Reading a Nanobody Interface on a DUF3037 Protein

The target is a bacterial DUF3037 domain-containing protein, and the sequence may represent one domain of it: MTYDYAVIRLVPRVDRGEFINVGVILSSSATGFLKTKIHVNEARVLAFDPKADLESMRATLNAIPLICEGGNLAGDLGKLPLRERFHWLTAPRSSSVQTSPVHSGRCRDLQLALDDVFAKMVL

The binder is a nanobody of 120 residues, which starts as: EVQLVESGGGLVQPGGSLRLSCTTSTSVSRAAAVGWYRQAPGKQRELVASITSAGMINYADSMKGRFTISRDNARNTVFLEMNNLTTEDTAVYYCNAKGLSYSGELGSYWGQGTQVTVSS

Structure prediction before any mutation:
């Protein structure tokens, strides 16, 4: 199976462009797969920027899994087809929550691919 | 793990009001969404109202204007104020929270439910 993924980045100081990896979004439109895994090491974030607004960052990050799941909880975005939801989630932004460029891969099990990329890139 | 405790259910006459409470074991601001669902006998569980950590609120169309969801982050509690109740509102009301687990995946957590009965 072919999949696409992007790494979720916290950018505490957008002007500096420095980031911490905090998650992965992985998609396969052919199978209807769109899921995310997110882990924020708050001590690392605060060591990086003691003034980081963790509550605001968490609120922004919490929208990502709702958009991945789709449906009413993600508002109008949740009603879009899976491919459009992935494109919205990975669109380039100048905000404290960003993603890497999209990368592609092949796997036999999409959940295992998500778990593997997450472990390698975030943990 | 997230634990949810509902309260405030009971017997009420048509036209009456009830306020349901859902207390969570974690900060409600840390949950991605908290919502109320209901299930009447012989029917499927349906969304009543939900609120996200960003403050976005959704109501089922049939609840418009009669029900209000709100949250109190200091008490880790989400409320459902139900007004102008009818017998069609009789159901078990469940609290649901959606939040990231330690594995980093979105989890869905349910309370035990609280019975609301609207009868004269």
């Amino acid at each position: 199976m072919t999949y696409d993924y992007a790494v979720i980045r916290l950018v505490p100081r957008v002007d500096r462009g420095e980031f911490i990896n905090v998650g992965v979004i992985l998609s396969s439109s052919a199978t209807g797969f769109l899921k995310t895994k997110i882990h924020v090491n708050e001590a690392r974030v605060l060591a990086f920027d003691p003034k980081a607004d963790l509550e605001s960052m968490r609120a922004t990050l919490n929208a990502i899994p709702l958009i991945c799941e789709g449906g009413n909880l993600a508002g109008d975005l949740g009603k879009l087809p899976l491919r459009e939801r992935f494109h919205w989630l990975t669109a380039p932004r100048s905000s404290s929550v960003q993603t890497s460029p999209v990368h592609s891969g092949r796997c036999r099990d999409l959940q295992l691919a998500l778990d593997d990329v997450f472990a390698k890139m975030v943990l | 793990e997230v634990q949810l405790v509902e309260s405030g259910g009971g017997l009420v006459q048509p036209g009456g009001s009830l306020r349901l409470s859902c207390t969570t074991s974690t900060s409600v601001s840390r949950a991605a969404a908290v919502g109320w669902y209901r299930q009447a006998p012989g029917k499927q569980r349906e969304l009543v109202a939900s609120i996200t950590s960003a403050g976005m609120i959704n109501y089922a169309d049939s609840m418009k204007g009669r029900f209000t969801i709100s949250r109190d982050n200091a008490r880790n509690t989400v409320f459902l104020e139900m007004n102008n109740l009818t017998t069609e509102d009789t159901a078990v009301y469940y609290c649901n929270a959606k939040g990231l687990s330690y594995s980093g995946e979105l989890g869905s957590y349910w309370g035990q439910g609280t019975q609301v009965t609207v009868s004269s």

Numbering runs sequentially along each chain, not by an antibody scheme. The target's site spans helical residues such as R58, N62, P65, L66 and E69, a strand from K35 to I38, and a loop carrying N72 and L73. Every structure and every change in binding here is computed, and none is confirmed by measurement. Each trial edits the baseline, the best design so far.

Evaluate S29T/T52V/S53T/G104P: better binder, worse binder, or equivalent? Result: a far worse binder is predicted, with no reliable pose. In the baseline, CDR1's S29 grazes target N62, while in CDR2, T52 rests on target L66 and S53 hydrogen bonds to N62. CDR3's G104 forms a backbone hydrogen bond with target I38. Proline lacks an amide hydrogen and could spoil that pairing, but the four edits cannot be separated.

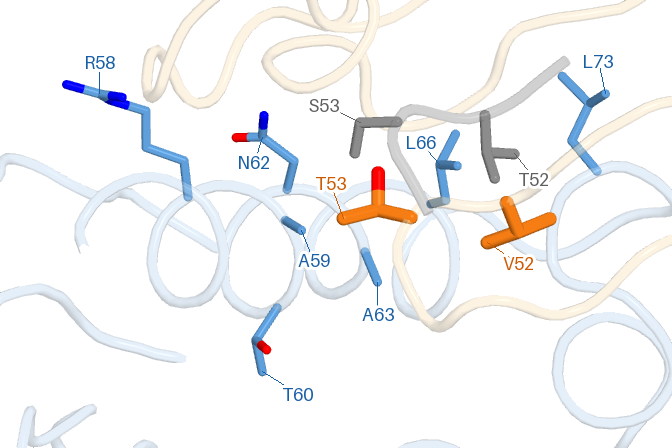
Binder edits S53T/T52V near target N62 and L66, with old side chains gray, new ones orange and target residues blue. In every panel, a dashed line is a polar contact in that particular model; the text follows the consensus of the predictions, so the two can differ.

If I introduce V34I/A54G/M56R, does binding go down? Result: no, it is predicted to go up. CDR1 position 34 has no steady contact either way. In CDR2, G54 now brushes target A59, and R56 skims target L73 and G75, where methionine lay against A74 and G75. These light contacts do not explain the gain. All three edits enter the baseline.

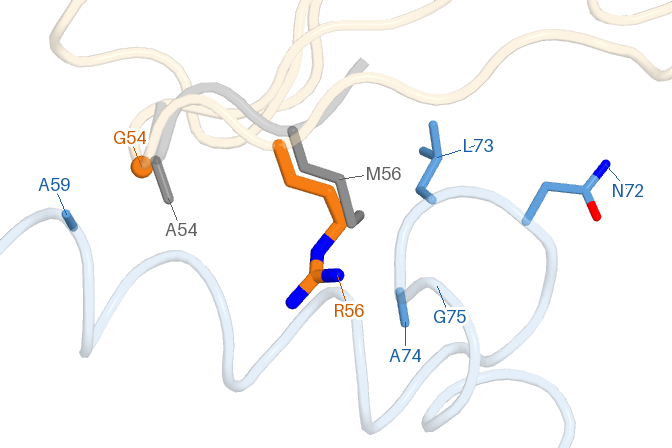
Binder edits M56R/A54G with target A59, L73, A74 and G75.

Would the R30K/S53N/G104R variant hurt the binder's grip? Result: yes, the expected weakening is severe, and no dependable pose emerges. In the baseline, CDR1's R30 makes a salt bridge with target E42, lies against target R58 despite their like charges, and bonds through its backbone to target N62. Lysine keeps the charge with less reach, but the edits at 53 and 104 also disturb hydrogen-bonding positions, so the cause is open.

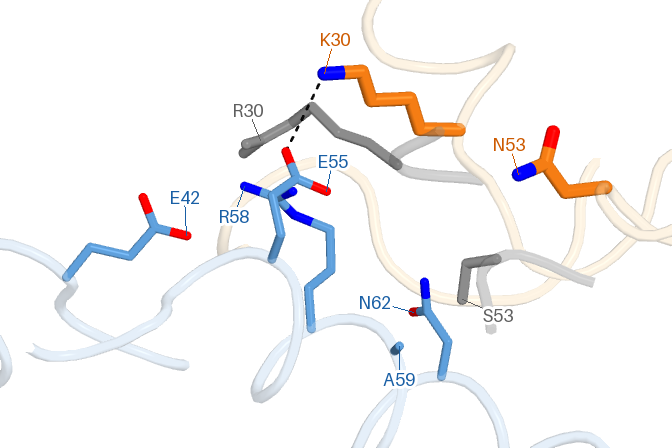
Binder edits R30K/S53N near target E42, R58 and N62.

Is S53I/G104W/E105D better, worse, or equivalent? Result: about equivalent by prediction, in a shifted pose. I53 loses the bond to target N62. W104 pairs its backbone with target V40 instead of I38, hydrogen bonds to E42, and lies against V40, L54, R58 and L61. Next to it in CDR3, D105 trades glutamate's contacts with target K37 and Q111 for a hydrogen bond to H39. Gains and losses seem to cancel, and the baseline stays.

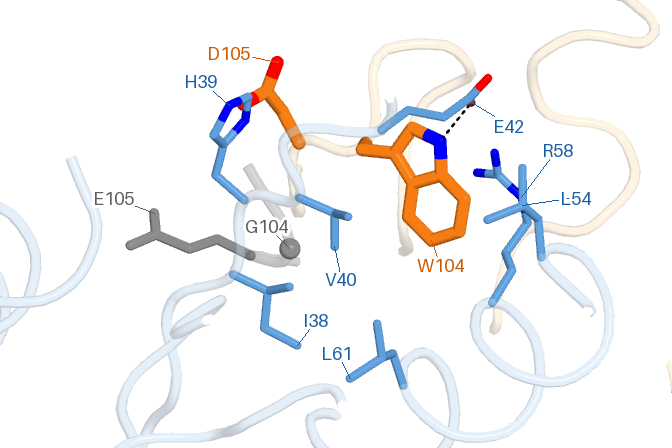
Binder edits G104W/E105D among target H39, V40, E42 and L61, with the old binder laid onto the new pose.

If I make L106R, does binding drop? Result: yes, it drops steeply in the prediction, leaving no trustworthy pose. CDR3's L106 normally sits against the ring of target P65. A long, charged side chain probably suits that nonpolar spot poorly, even with target E69 nearby.

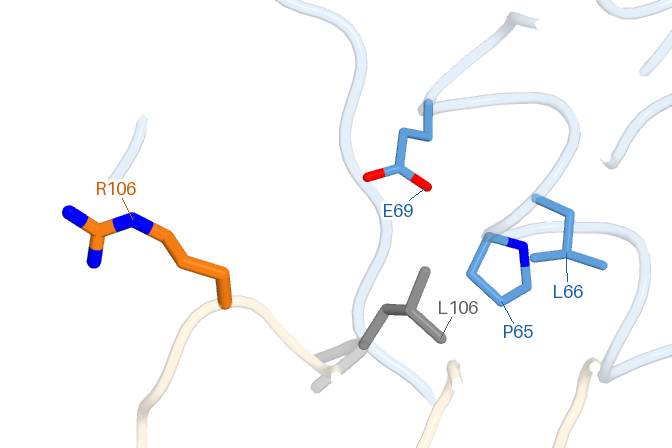
Binder edit L106R near target P65, L66 and E69, laid onto the earlier pose.

Would R30I/A33D/N58I loosen the grip? Result: yes, modelled binding falls greatly and the pose is unresolved. Isoleucine can reproduce neither R30's salt bridge nor the hydrogen bond from CDR2's N58 to the backbone of target N72. Aspartate brings charge to where CDR1's A33 meets the greasy target L66. Any of these could be costly.

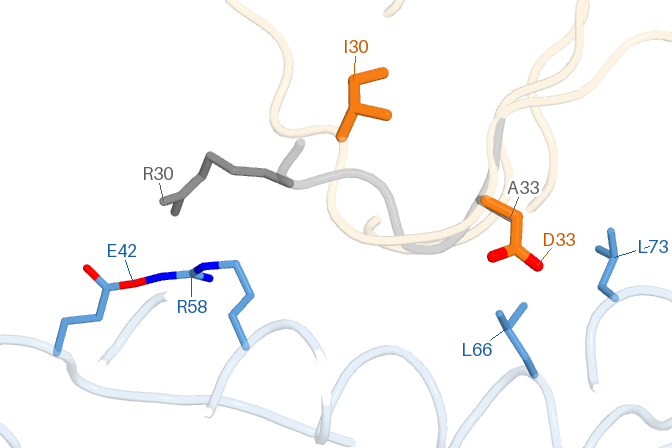
Binder edits R30I/A33D near target E42, R58 and L66, laid onto the earlier pose.

Evaluate R30Q/N58L/G104L/L106Y: better, worse, or equivalent? Result: predicted to be much worse. Q30 loses the salt bridge to target E42, L58 touches target N72 and L73 without a hydrogen bond, and L104 gives up the backbone pairing with target I38. Y106 keeps target P65, reaches T36 and bonds to E69, but that apparently cannot offset the losses.

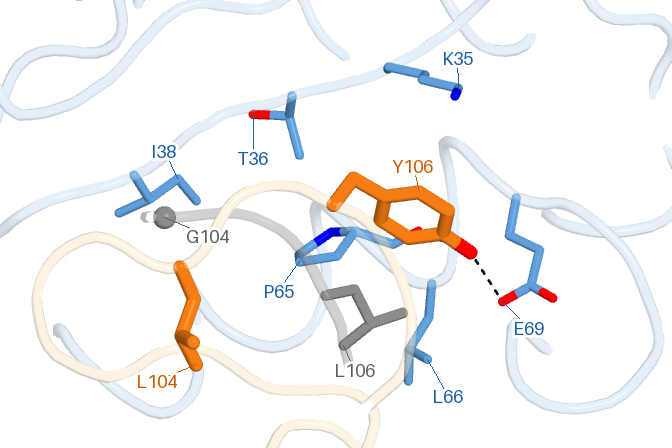
Binder edits L106Y/G104L near target T36, I38, P65 and E69.

If I introduce G54R/S103T/L106W, does binding go down? Result: yes, a drop is predicted. R54 finds no steady partner, and CDR3 position 103 moves from grazing target K37 and F118 to grazing H39 and V40. W106 meets target N62 and P65 and pairs its backbone with I38. The pose shifts, perhaps to fit the larger ring, and binder S53 and N58 lose their hydrogen bonds, while binder K98 loses its salt bridge to target E69.

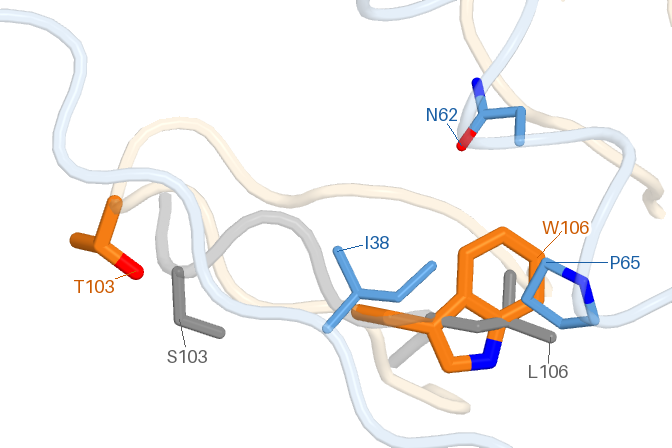
Binder edits L106W/S103T with target I38, N62 and P65, the old binder laid onto the new pose.

Would R30W/S103I/G104I/E105D hurt the grip? Result: yes, a large loss is computed, with no convincing pose. Tryptophan cannot form a salt bridge with target E42, and two branched isoleucines may strain the CDR3 stretch beside the target's strand. E105D has already appeared in an equivalent variant, so it need not be the cause.

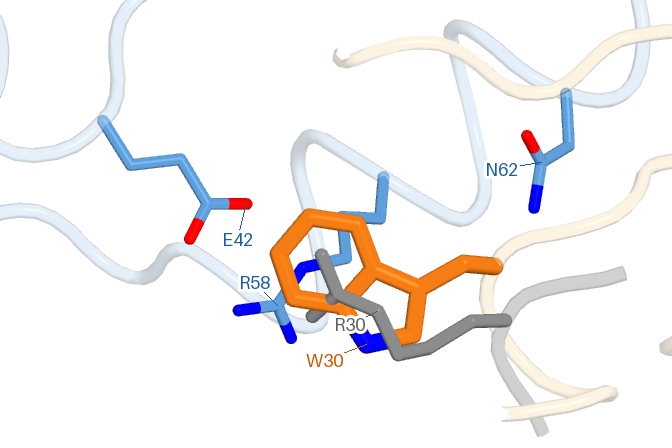
Binder edit R30W near target E42, R58 and N62.

Does A32Q make a better, worse, or equivalent binder? Result: a far worse one is expected, and its pose is uncertain. The methyl group of CDR1's A32 nestles against target N62 and L66. Glutamine is longer and polar, and there is probably no room for it against this helix.

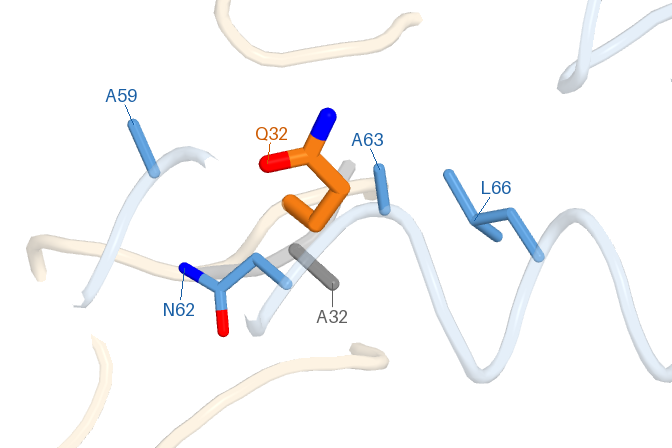
Binder edit A32Q facing target A59, N62, A63 and L66.

If I make E105R, does binding fall? Result: yes, predicted binding falls sharply. E105 lies along target K37 and hydrogen bonds to Q111, though it sits near the like-charged D115. R105 merely skims target I38 and H39, and the shifted pose costs binder S53, N58 and K98 their polar links. Since aspartate is tolerated in one combination, the target's lysines K35 and K37 plausibly favor an acid here.

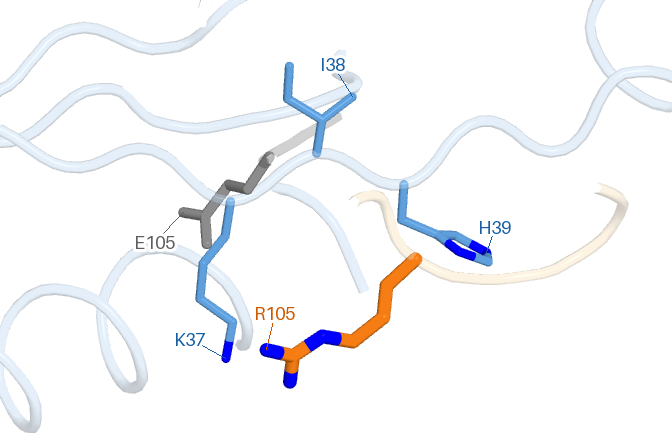
Binder edit E105R near target K37, I38 and H39, with the old binder laid onto the new pose.

Would Y102S weaken the grip? Result: no, it is predicted to improve it. Neither tyrosine nor serine at this CDR3 position holds a steady contact with the target, so contacts offer no explanation. A smaller residue may help the loop settle. Y102S joins the baseline.

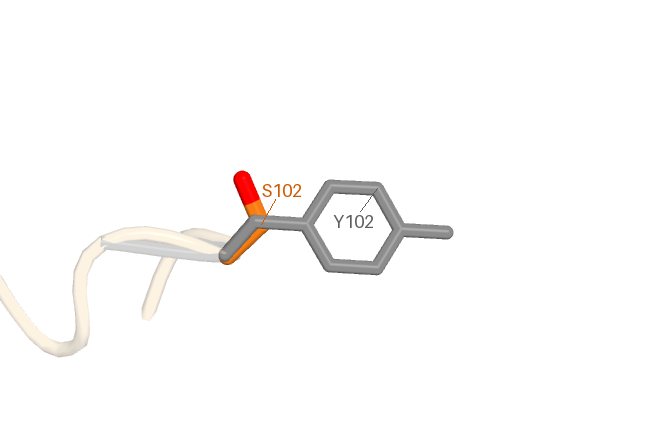
Binder edit Y102S, with no target residue close enough to draw.

Evaluate V28L/A31I/S53M/G99A: better, worse, or equivalent? Result: a better binder is predicted. M53 exchanges serine's hydrogen bond to target N62 for packing across R58, A59 and N62, as suits a flexible, nonpolar chain on a helix face. L28 and I31 in CDR1 and A99 in CDR3 make no steady contact, and binder R30 loses its backbone bond to target N62. Methionine is the likeliest contributor, but it is not tested alone. All four edits carry forward.

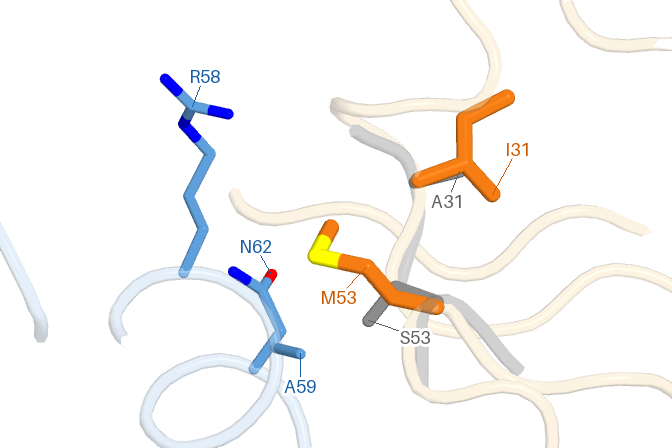
Binder edits S53M/A31I with target R58, A59 and N62.

If I introduce N58A/L100T/L106I, does binding go down? Result: yes, a long way in the model. A58 loses the hydrogen bond to target N72. CDR3's L100 spans target I38 and P65, whereas the shorter, polar T100 only brushes I38 and N62. I106 still meets target P65, which points suspicion toward the other two edits. Binder E105 also loses a salt bridge with target K35.

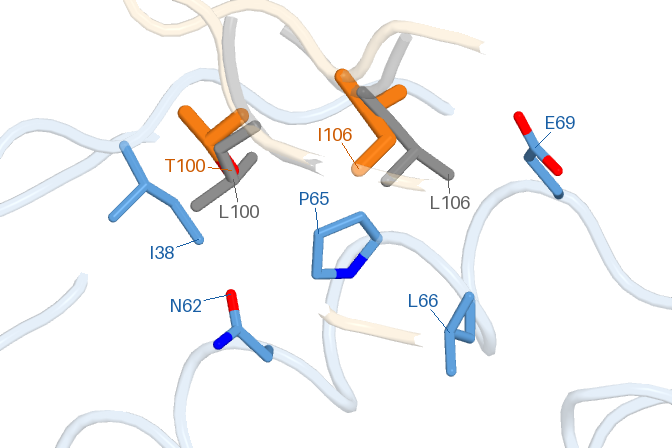
Binder edits L100T/L106I near target I38, N62 and P65.

Would S29N/A32S/K98T/G104L hurt the grip? Result: yes, heavily by prediction, and no firm pose is found. S29 only grazes target R58, but the other positions are closely engaged. Threonine cannot match CDR3's K98, which lies over target L66 and L73 and pairs its charge with E69. S32 adds polarity beside L66, and L104 may disturb the pairing with target I38. The blame cannot be divided.

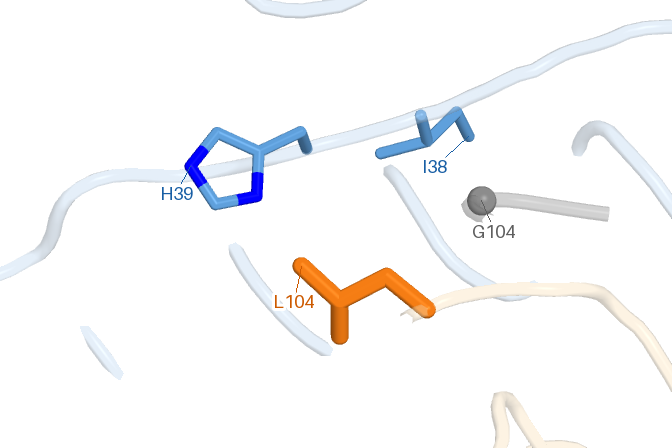
Binder edit G104L beside target I38 and H39, laid onto the earlier pose.

The best design carries V28L/A31I/V34I/S53M/A54G/M56R/G99A/Y102S, is predicted to bind far better than the start, and has a confidently modelled interface: EVQLVESGGGLVQPGGSLRLSCTTSTSLSRIAAIGWYRQAPGKQRELVASITMGGRINYADSMKGRFTISRDNARNTVFLEMNNLTTEDTAVYYCNAKALSSSGELGSYWGQGTQVTVSS

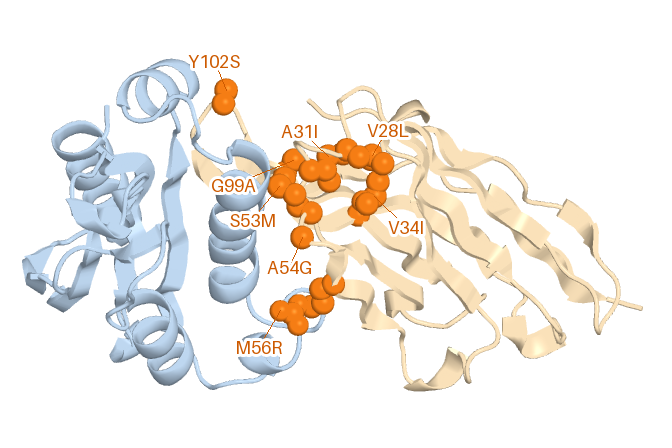
The final complex, with the target pale blue, the binder pale orange and side chains that differ from the start as orange spheres.

What does this target want from a binder? The predictions favor small nonpolar residues at binder 32 and 33 against target L66, and leucines at 100 and 106 over target P65. They favor methionine at 53 along the helix and serine over tyrosine at 102. Around this core, binder K98 pairs with target E69, and binder E105 with target K35 and Q111. Binder N58 bonds to the backbone of target N72, on which framework L47 also rests. Binder G104 pairs with the backbone of target I38, though tryptophan there is tolerated in one shifted pose.

The clearest things to avoid, each shown by a single edit, are glutamine at binder 32 and arginine at 105 or 106. Every variant replacing binder R30, N58, K98 or L100 is also predicted to be far worse, but always alongside other edits, so the case for keeping each is less certain.